Designing a minibinder for ribosomal protein uL5

The site on Brucella ovis large ribosomal subunit protein uL5 posed a problem of mixed chemistry. Its strands presented nonpolar side chains among polar ones, and its loops carried both kinds of charge, so a binder had to cover oily surface while accommodating groups that prefer water.

Target sequence: MAEAKALPRFKKLYQDNIRKALLEEFKYDNEMQIPRITKVVLNMGVGEATGDSKKPAVAAEDLAMIAGQKAVVTRARNSIATFKLREGMPIGAKVTLRQDRMYEFLDRLITIALPRVRDFRGLNPKSFDGRGNYAMGIKEHIVFPEINYDKVDQIWGMDIIVCTTAKTDDEARSLLRAFNFPFRQ

Starting binder, 63 residues in three helices: QYTEEDVDDLAIIAFFHKMKRAGKLMKKKGRKPTLDDYREIANQIDYEAVRNRVLKRIEEIEQ

A model of the two together, with the target as the first chain:
């Protein structure tokens, strides 16, 4: 409480610059209509067979390092005979980032992680769901600086989903572009 | 033991995965996926709460 803490760089950017830019672009009637990012969901699906129940817990630890908070181990809801999965078996991990931790993660993603992606050609500008949410994939989680590649158990891919209050994909795309998301042409 | 927020997050993840799968399948058929294609694939989701949430998102897009 007594500690003076700097505002995350992307949060300050939103408050000072992005809100105004979006207002001018879309001509909103009031400030409540201006889109904002509400949460970022990180997900790692570990496709390991039933024989190694430790892999999802290891993935959750790696995800927690990337996120800066504890991850939730995701589990099979029902028995899935096709993949020899039993109900309750760990199958992956997810974590949800909000507020300051969300902005700090987005800054690291765009500034550090994406430039480390091998053969990066830009983000897909069409991966919106029609309700203002965006999804992207990272093939190798080691692009994040929090992961020590010398000590990592396995290299996993991960999903990154950016949820917003935007009502349309165009508004959401402009919001993310203003945050310097590197969309391809 | 998933909270309502967890279910919502899992539904968003599942929806994007189904959109990508539908796009891949329909590309083989030489056409773009429709909302009915998404709905058909979404019905394959085993967890009822997530499946219902995904189907609701598809309905909202239709409007």
């Amino acid at each position: 409480m007594a500690e003076a803490k700097a505002l995350p760089r992307f949060k300050k950017l939103y408050q000072d610059n992005i809100r105004k830019a979006l207002l001018e672009e879309f001509k909103y009637d009031n400030e409540m209509q201006i889109p904002r990012i509400t949460k970022v969901v990180l997900n790692m699906g570990v496709g390991e067979a039933t024989g190694d129940s430790k892999k999802p817990a290891v993935a959750a630890e790696d995800l927690a390092m990337i996120a800066g908070q504890k991850a939730v181990v995701t589990r099979a809801r029902n028995s899935i005979a096709t993949f020899k999965l039993r109900e309750g078996m760990p199958i992956g991990a997810k974590v949800t980032l909000r507020q300051d931790r969300m902005y700090e993660f987005l800054d690291r993603l765009i500034t550090i992680a994406l430039p480390r992606v091998r053969d990066f050609r830009g983000l897909n500008p069409k991966s919106f769901d029609g309700r203002g949410n965006y999804a992207m994939g990272i093939k190798e989680h080691i692009v994040f600086p929090e992961i020590n590649y010398d000590k990592v158990d396995q290299i996993w891919g991960m999903d990154i989903i950016v949820c917003t209050t935007a009502k349309t994909d165009d508004e959401a795309r402009s919001l993310l572009r203003a945050f310097n998301f590197p969309f391809r042409q | 033991q998933y909270t309502e927020e967890d279910v919502d997050d899992l539904a968003i993840i599942a929806f994007f995965h189904k959109m990508k799968r539908a796009g891949k399948l329909m590309k083989k058929k030489g056409r773009k996926p429709t909302l009915d294609d998404y709905r058909e694939i979404a019905n394959q989701i085993d967890y009822e709460a997530v499946r219902n949430r995904v189907l609701k998102r598809i309905e909202e897009i239709e409007q």

All structures and outcomes here were computed predictions, with no binding experiments behind them. Each step mutated the running best binder, initially the starting design.

1. D46F replaced a loop aspartate whose backbone hydrogen-bonded to target N78. After this mutation, the binder was predicted to bind more loosely, and D46 stayed. The phenylalanine kept the bond and added contact with target I80, so the contacts did not explain the loss.

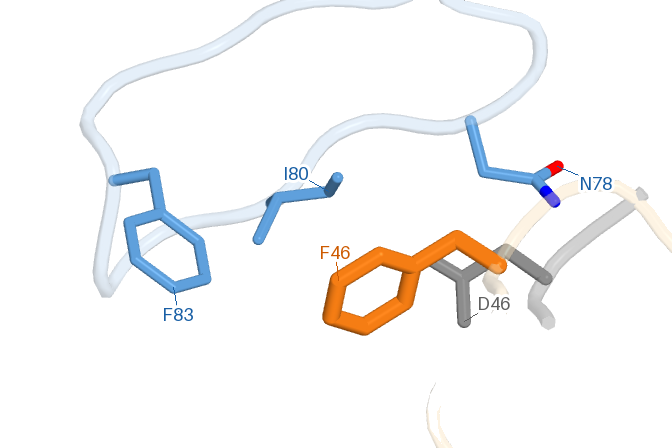
D46F beside target N78, I80 and F83, with the old side chain gray, the new one orange and target residues blue. Dashes in these pictures mark polar contacts in a single prediction; the text goes by what most predictions agree on, which may be fewer bonds.

2. L10P replaced a helix 1 leucine that only grazed target T74. The mutant was expected to bind far less avidly than the running best and was dropped. No reliable pose emerged. Proline lacks an amide hydrogen and probably disrupted the helix.

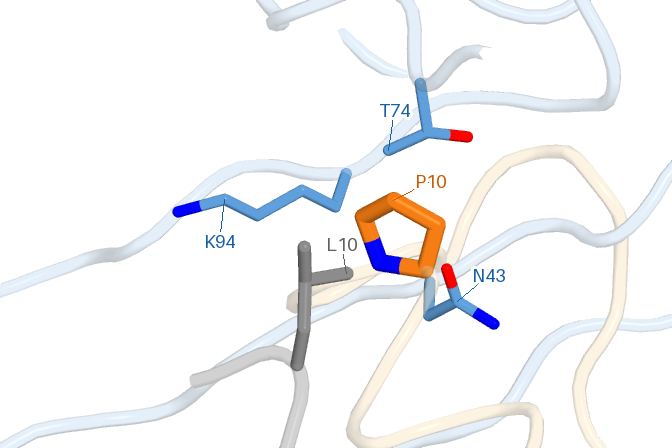
L10P laid onto the earlier pose, near target N43, T74 and K94.

3. F16R removed a helix 1 ring nestled among target F128, D129, N133, Y134, A135 and I161. Under this variant, the predicted interaction was disfavoured, and F16 stayed. The binder could not be placed with confidence, plausibly because a flexible, charged side chain suited this partly nonpolar pocket poorly.

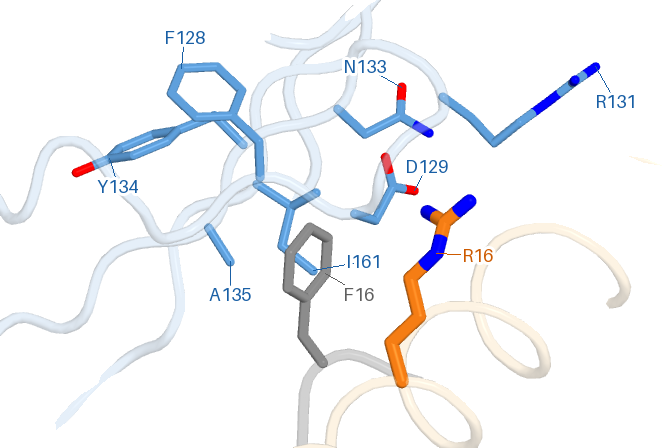
F16R laid onto the earlier pose, among target residues including F128, Y134 and I161.

4. L35K changed a helix 2 leucine with no lasting target contact. Predicted binding improved greatly, and the mutant became the running best. The lysine lay against target K126 and near target R173, positive neighbours that could hardly explain the gain. However, the pose shifted: binder Y2 traded its bond to the target R75 backbone for one to V73 and packed against V72, binder L10 settled onto target T74, and binder Y47 left target R77. The benefit may have come from this reseating.

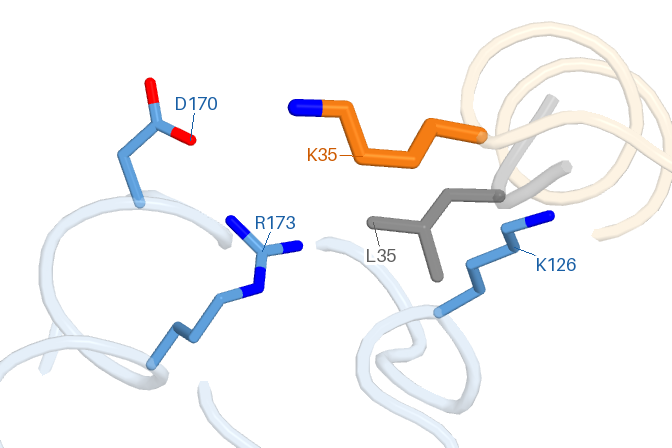
L35K near target K126, D170 and R173, with the old binder laid onto the new pose.

5. Y47D replaced a helix 3 tyrosine that now rested on target R131. It was a predicted loss for binding and was rejected. The aspartate formed a salt bridge with target R77, but the pose moved, and binder Y2 and L10 lost their new contacts with target V72, V73 and T74. That cost apparently outweighed the charge pairing.

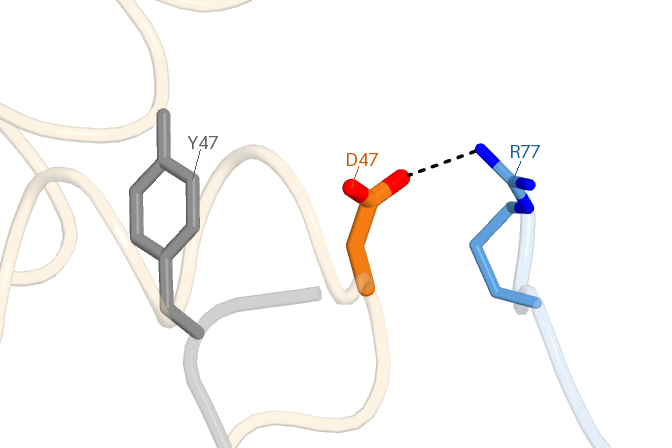
Y47D and target R77, with the old binder laid onto the new pose.

6. Y47Q exchanged the same ring on target R131 for a neutral amide. The binder bearing it fell far below the running best in predicted binding and was discarded. The glutamine reached target R77 and the R75 backbone, while the pose shifted and binder L10 left target T74 and P90. Since a neutral replacement also hurt, the missing ring seemed a likelier cause than charge alone.

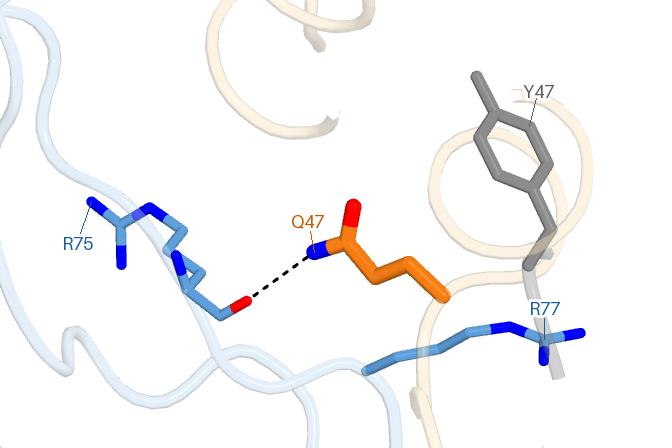
Y47Q near target R75 and R77, with the old binder laid onto the new pose.

7. R57Q replaced a helix 3 arginine that bonded to the target K84 backbone and lay along K84, L85 and M89. After this mutation, the binder was expected to bind tighter, and it became the running best. The glutamine touched target G88 and M89 and bonded to the latter's backbone. Binder I13 also gained contact with target I161, and binder R53 with target E87. A shorter, uncharged side chain may have fitted this lysine-bearing stretch better.

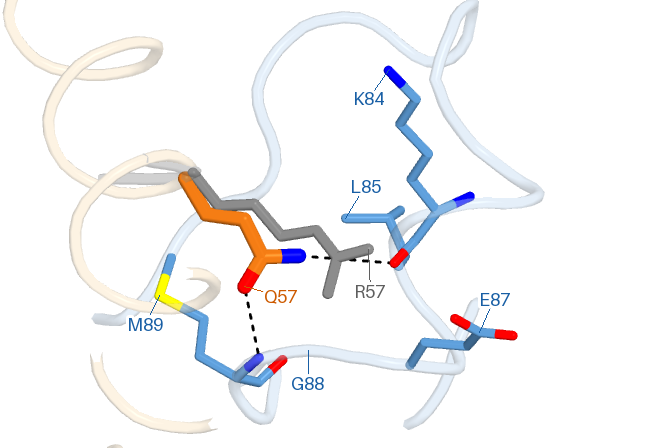
R57Q beside target K84, L85, E87, G88 and M89.

8. M19R replaced a helix 1 methionine lying against target D129. The mutant was predicted to bind far less avidly than the running best, so M19 stayed. The arginine bonded to the backbone of target K126 and F128 without pairing with D129, while binder F16 lost target F128 and binder A42 lost target D129. The new bonds probably did not repay the disturbed packing.

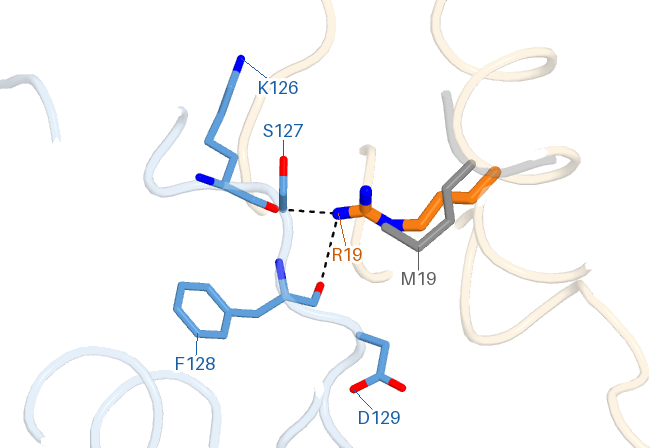
M19R beside target K126, S127, F128 and D129.

9. E5D shortened a helix 1 glutamate that formed a salt bridge with target R98. Under this variant, the modelled interaction was essentially unaffected, and E5 was retained. The aspartate made the same bridge, suggesting that charge mattered more than reach.

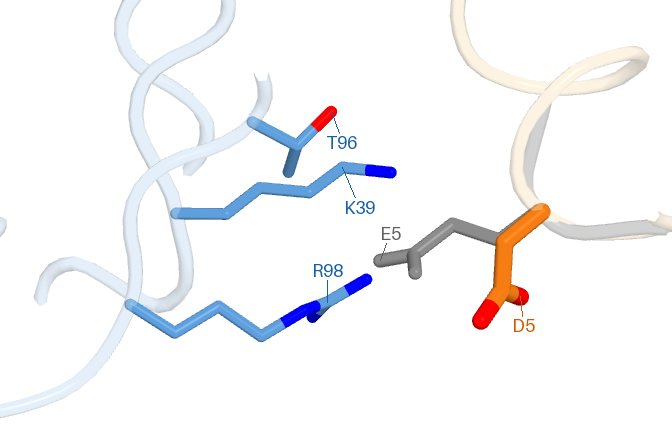
E5D near target K39, T96 and R98.

10. Y47F removed the hydroxyl from the tyrosine resting on target R131. Predicted binding hardly changed, and the tyrosine stayed. Phenylalanine preserved the contact. Together with steps 5 and 6, this pointed to the aromatic ring, which can stack against an arginine's flat, charged end.

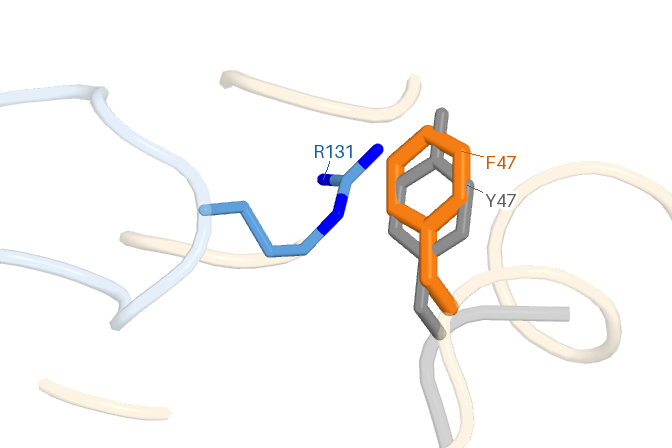
Y47F beside target R131.

11. G23V added a side chain at a helix 1 position with no persistent target contact. It was a predicted gain for binding and was carried forward. The valine also stayed clear of the target, but binder Y38 gained a hydrogen bond to target N124 and contact with S127. The effect was presumably indirect, perhaps through altered packing between the binder's helices.

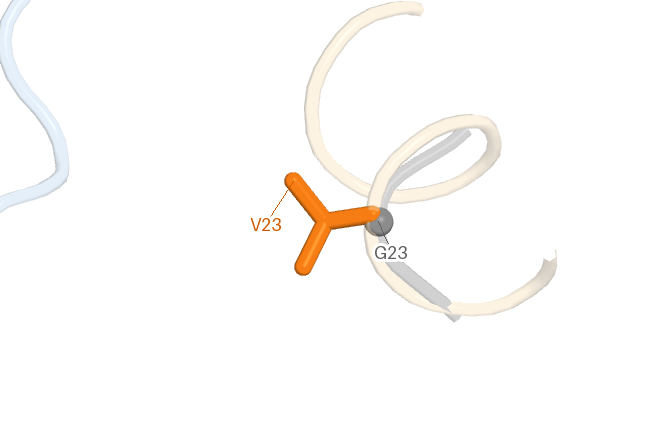
G23V, with no target residue close enough to draw.

12. M26F replaced a helix 1 methionine that lay off the interface. The binder bearing it was predicted to perform like the running best and was not adopted. The ring found no steady partner on the target, and binder M19 lost contact with target D129 at no evident cost.

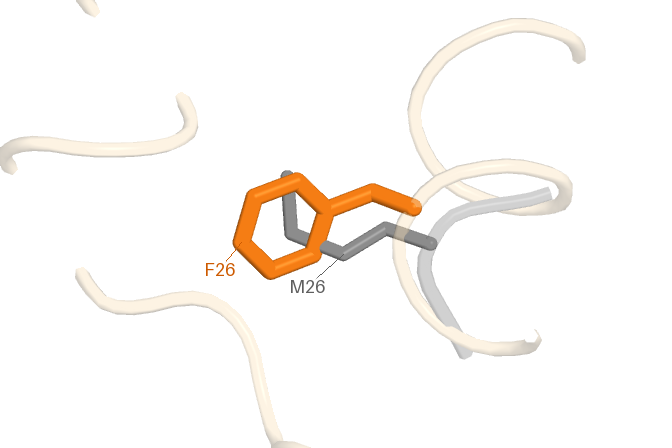
M26F, with no target residue within drawing range.

13. Y47D again removed the ring on target R131, now in a binder that also carried Q57 and V23. After this mutation, predicted binding was far looser, and Y47 stayed. The salt bridge to target R77 returned, as did a pose shift that separated binder Y2 and L10 from target V72, V73 and T74. The repetition suggested that the ring helped hold the whole binder in position.

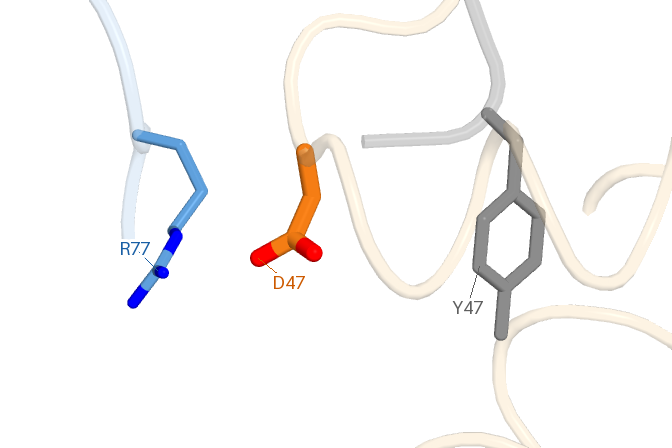
Y47D beside target R77, with the preceding binder laid onto the new pose.

14. A14L enlarged a helix 1 alanine that just brushed target G88. The mutant was expected to bind much as the running best did, so A14 remained. The leucine met target G88 and M89, but covering more of this loop apparently added little.

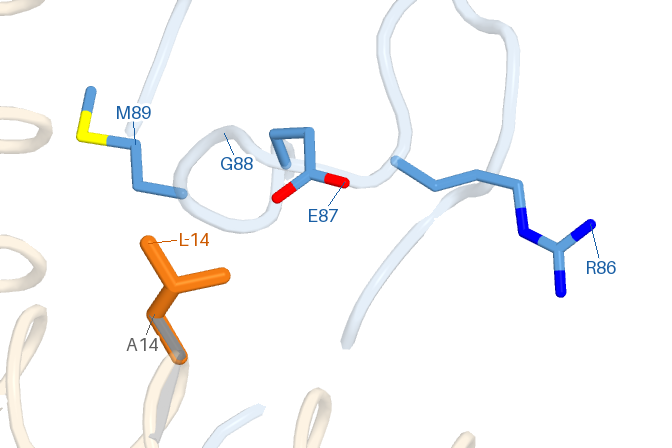
A14L near target R86, E87, G88 and M89.

15. I61E replaced a helix 3 isoleucine that leaned on target R77 and bonded to it through the binder backbone. Under this variant, the computed interaction was about the same, and I61 was kept. The glutamate touched target A76 and bonded to the R77 backbone, seemingly an even exchange.

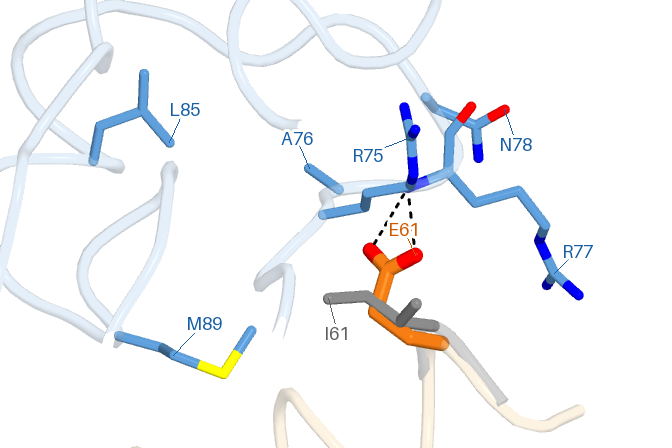
I61E among target residues including R75, A76 and R77.

16. I12W put a bulky ring in place of a helix 1 isoleucine seated on target I161. Predicted binding suffered severely, and the mutation was rejected. The tryptophan lay against target D129 instead, while binder F16 lost target F128 and binder Y47 lost target R131. It was probably too large for the original space.

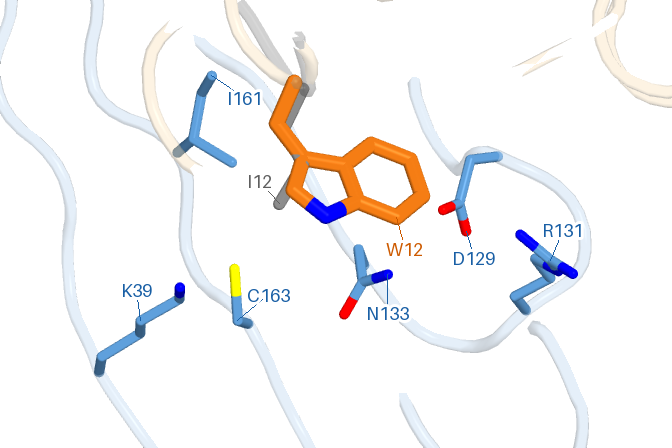
I12W among target residues including D129, R131 and I161.

17. E60A trimmed a helix 3 glutamate that only skimmed target R77 and K84. It was predicted to be binding-neutral and was not kept. The alanine still grazed target R77, suggesting that the acid had contributed little in this pose.

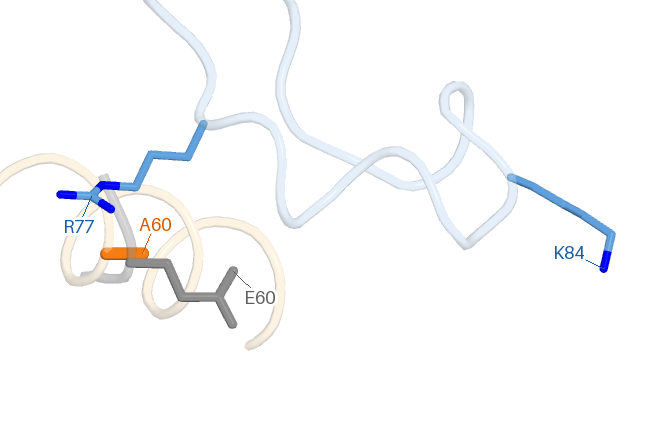
E60A near target R77 and K84.

The best design overall was L35K+R57Q+G23V, which had a confidently modelled interface and far better predicted binding than the start.

Final sequence: QYTEEDVDDLAIIAFFHKMKRAVKLMKKKGRKPTKDDYREIANQIDYEAVRNRVLKQIEEIEQ

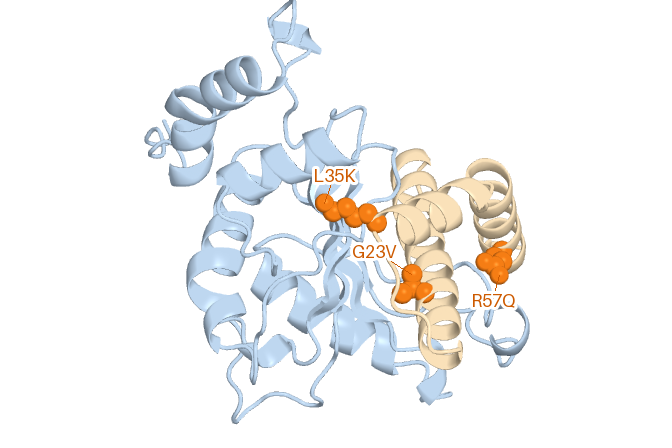
The final complex, with the target pale blue, the binder pale orange and the mutated side chains K35, Q57 and V23 as orange spheres.

The predictions favoured a binder whose first helix matched both chemistries of the site. Binder F16 supplied a ring for the pocket around target F128 and I161, beside compact aliphatic side chains at binder I12 and I13. Binder acids E5, D6 and D9 paired with the basic patch of target R98, K94 and K39, and either acid served at position 5. The roles of binder D6, D9 and I13 rested on modelled contacts alone.

Elsewhere on the binder, the predictions favoured an aromatic ring at 47 against target R131, glutamine at 57 bonding to the target backbone, and lysine at 35 and valine at 23, both probably acting indirectly. The preferred pose kept binder Y2 and L10 against the target loop from V72 to T74. Changes to avoid were proline at 10, tryptophan at 12, arginine at 16 or 19, phenylalanine at 46, and aspartate or glutamine at 47, even where they offered a new contact.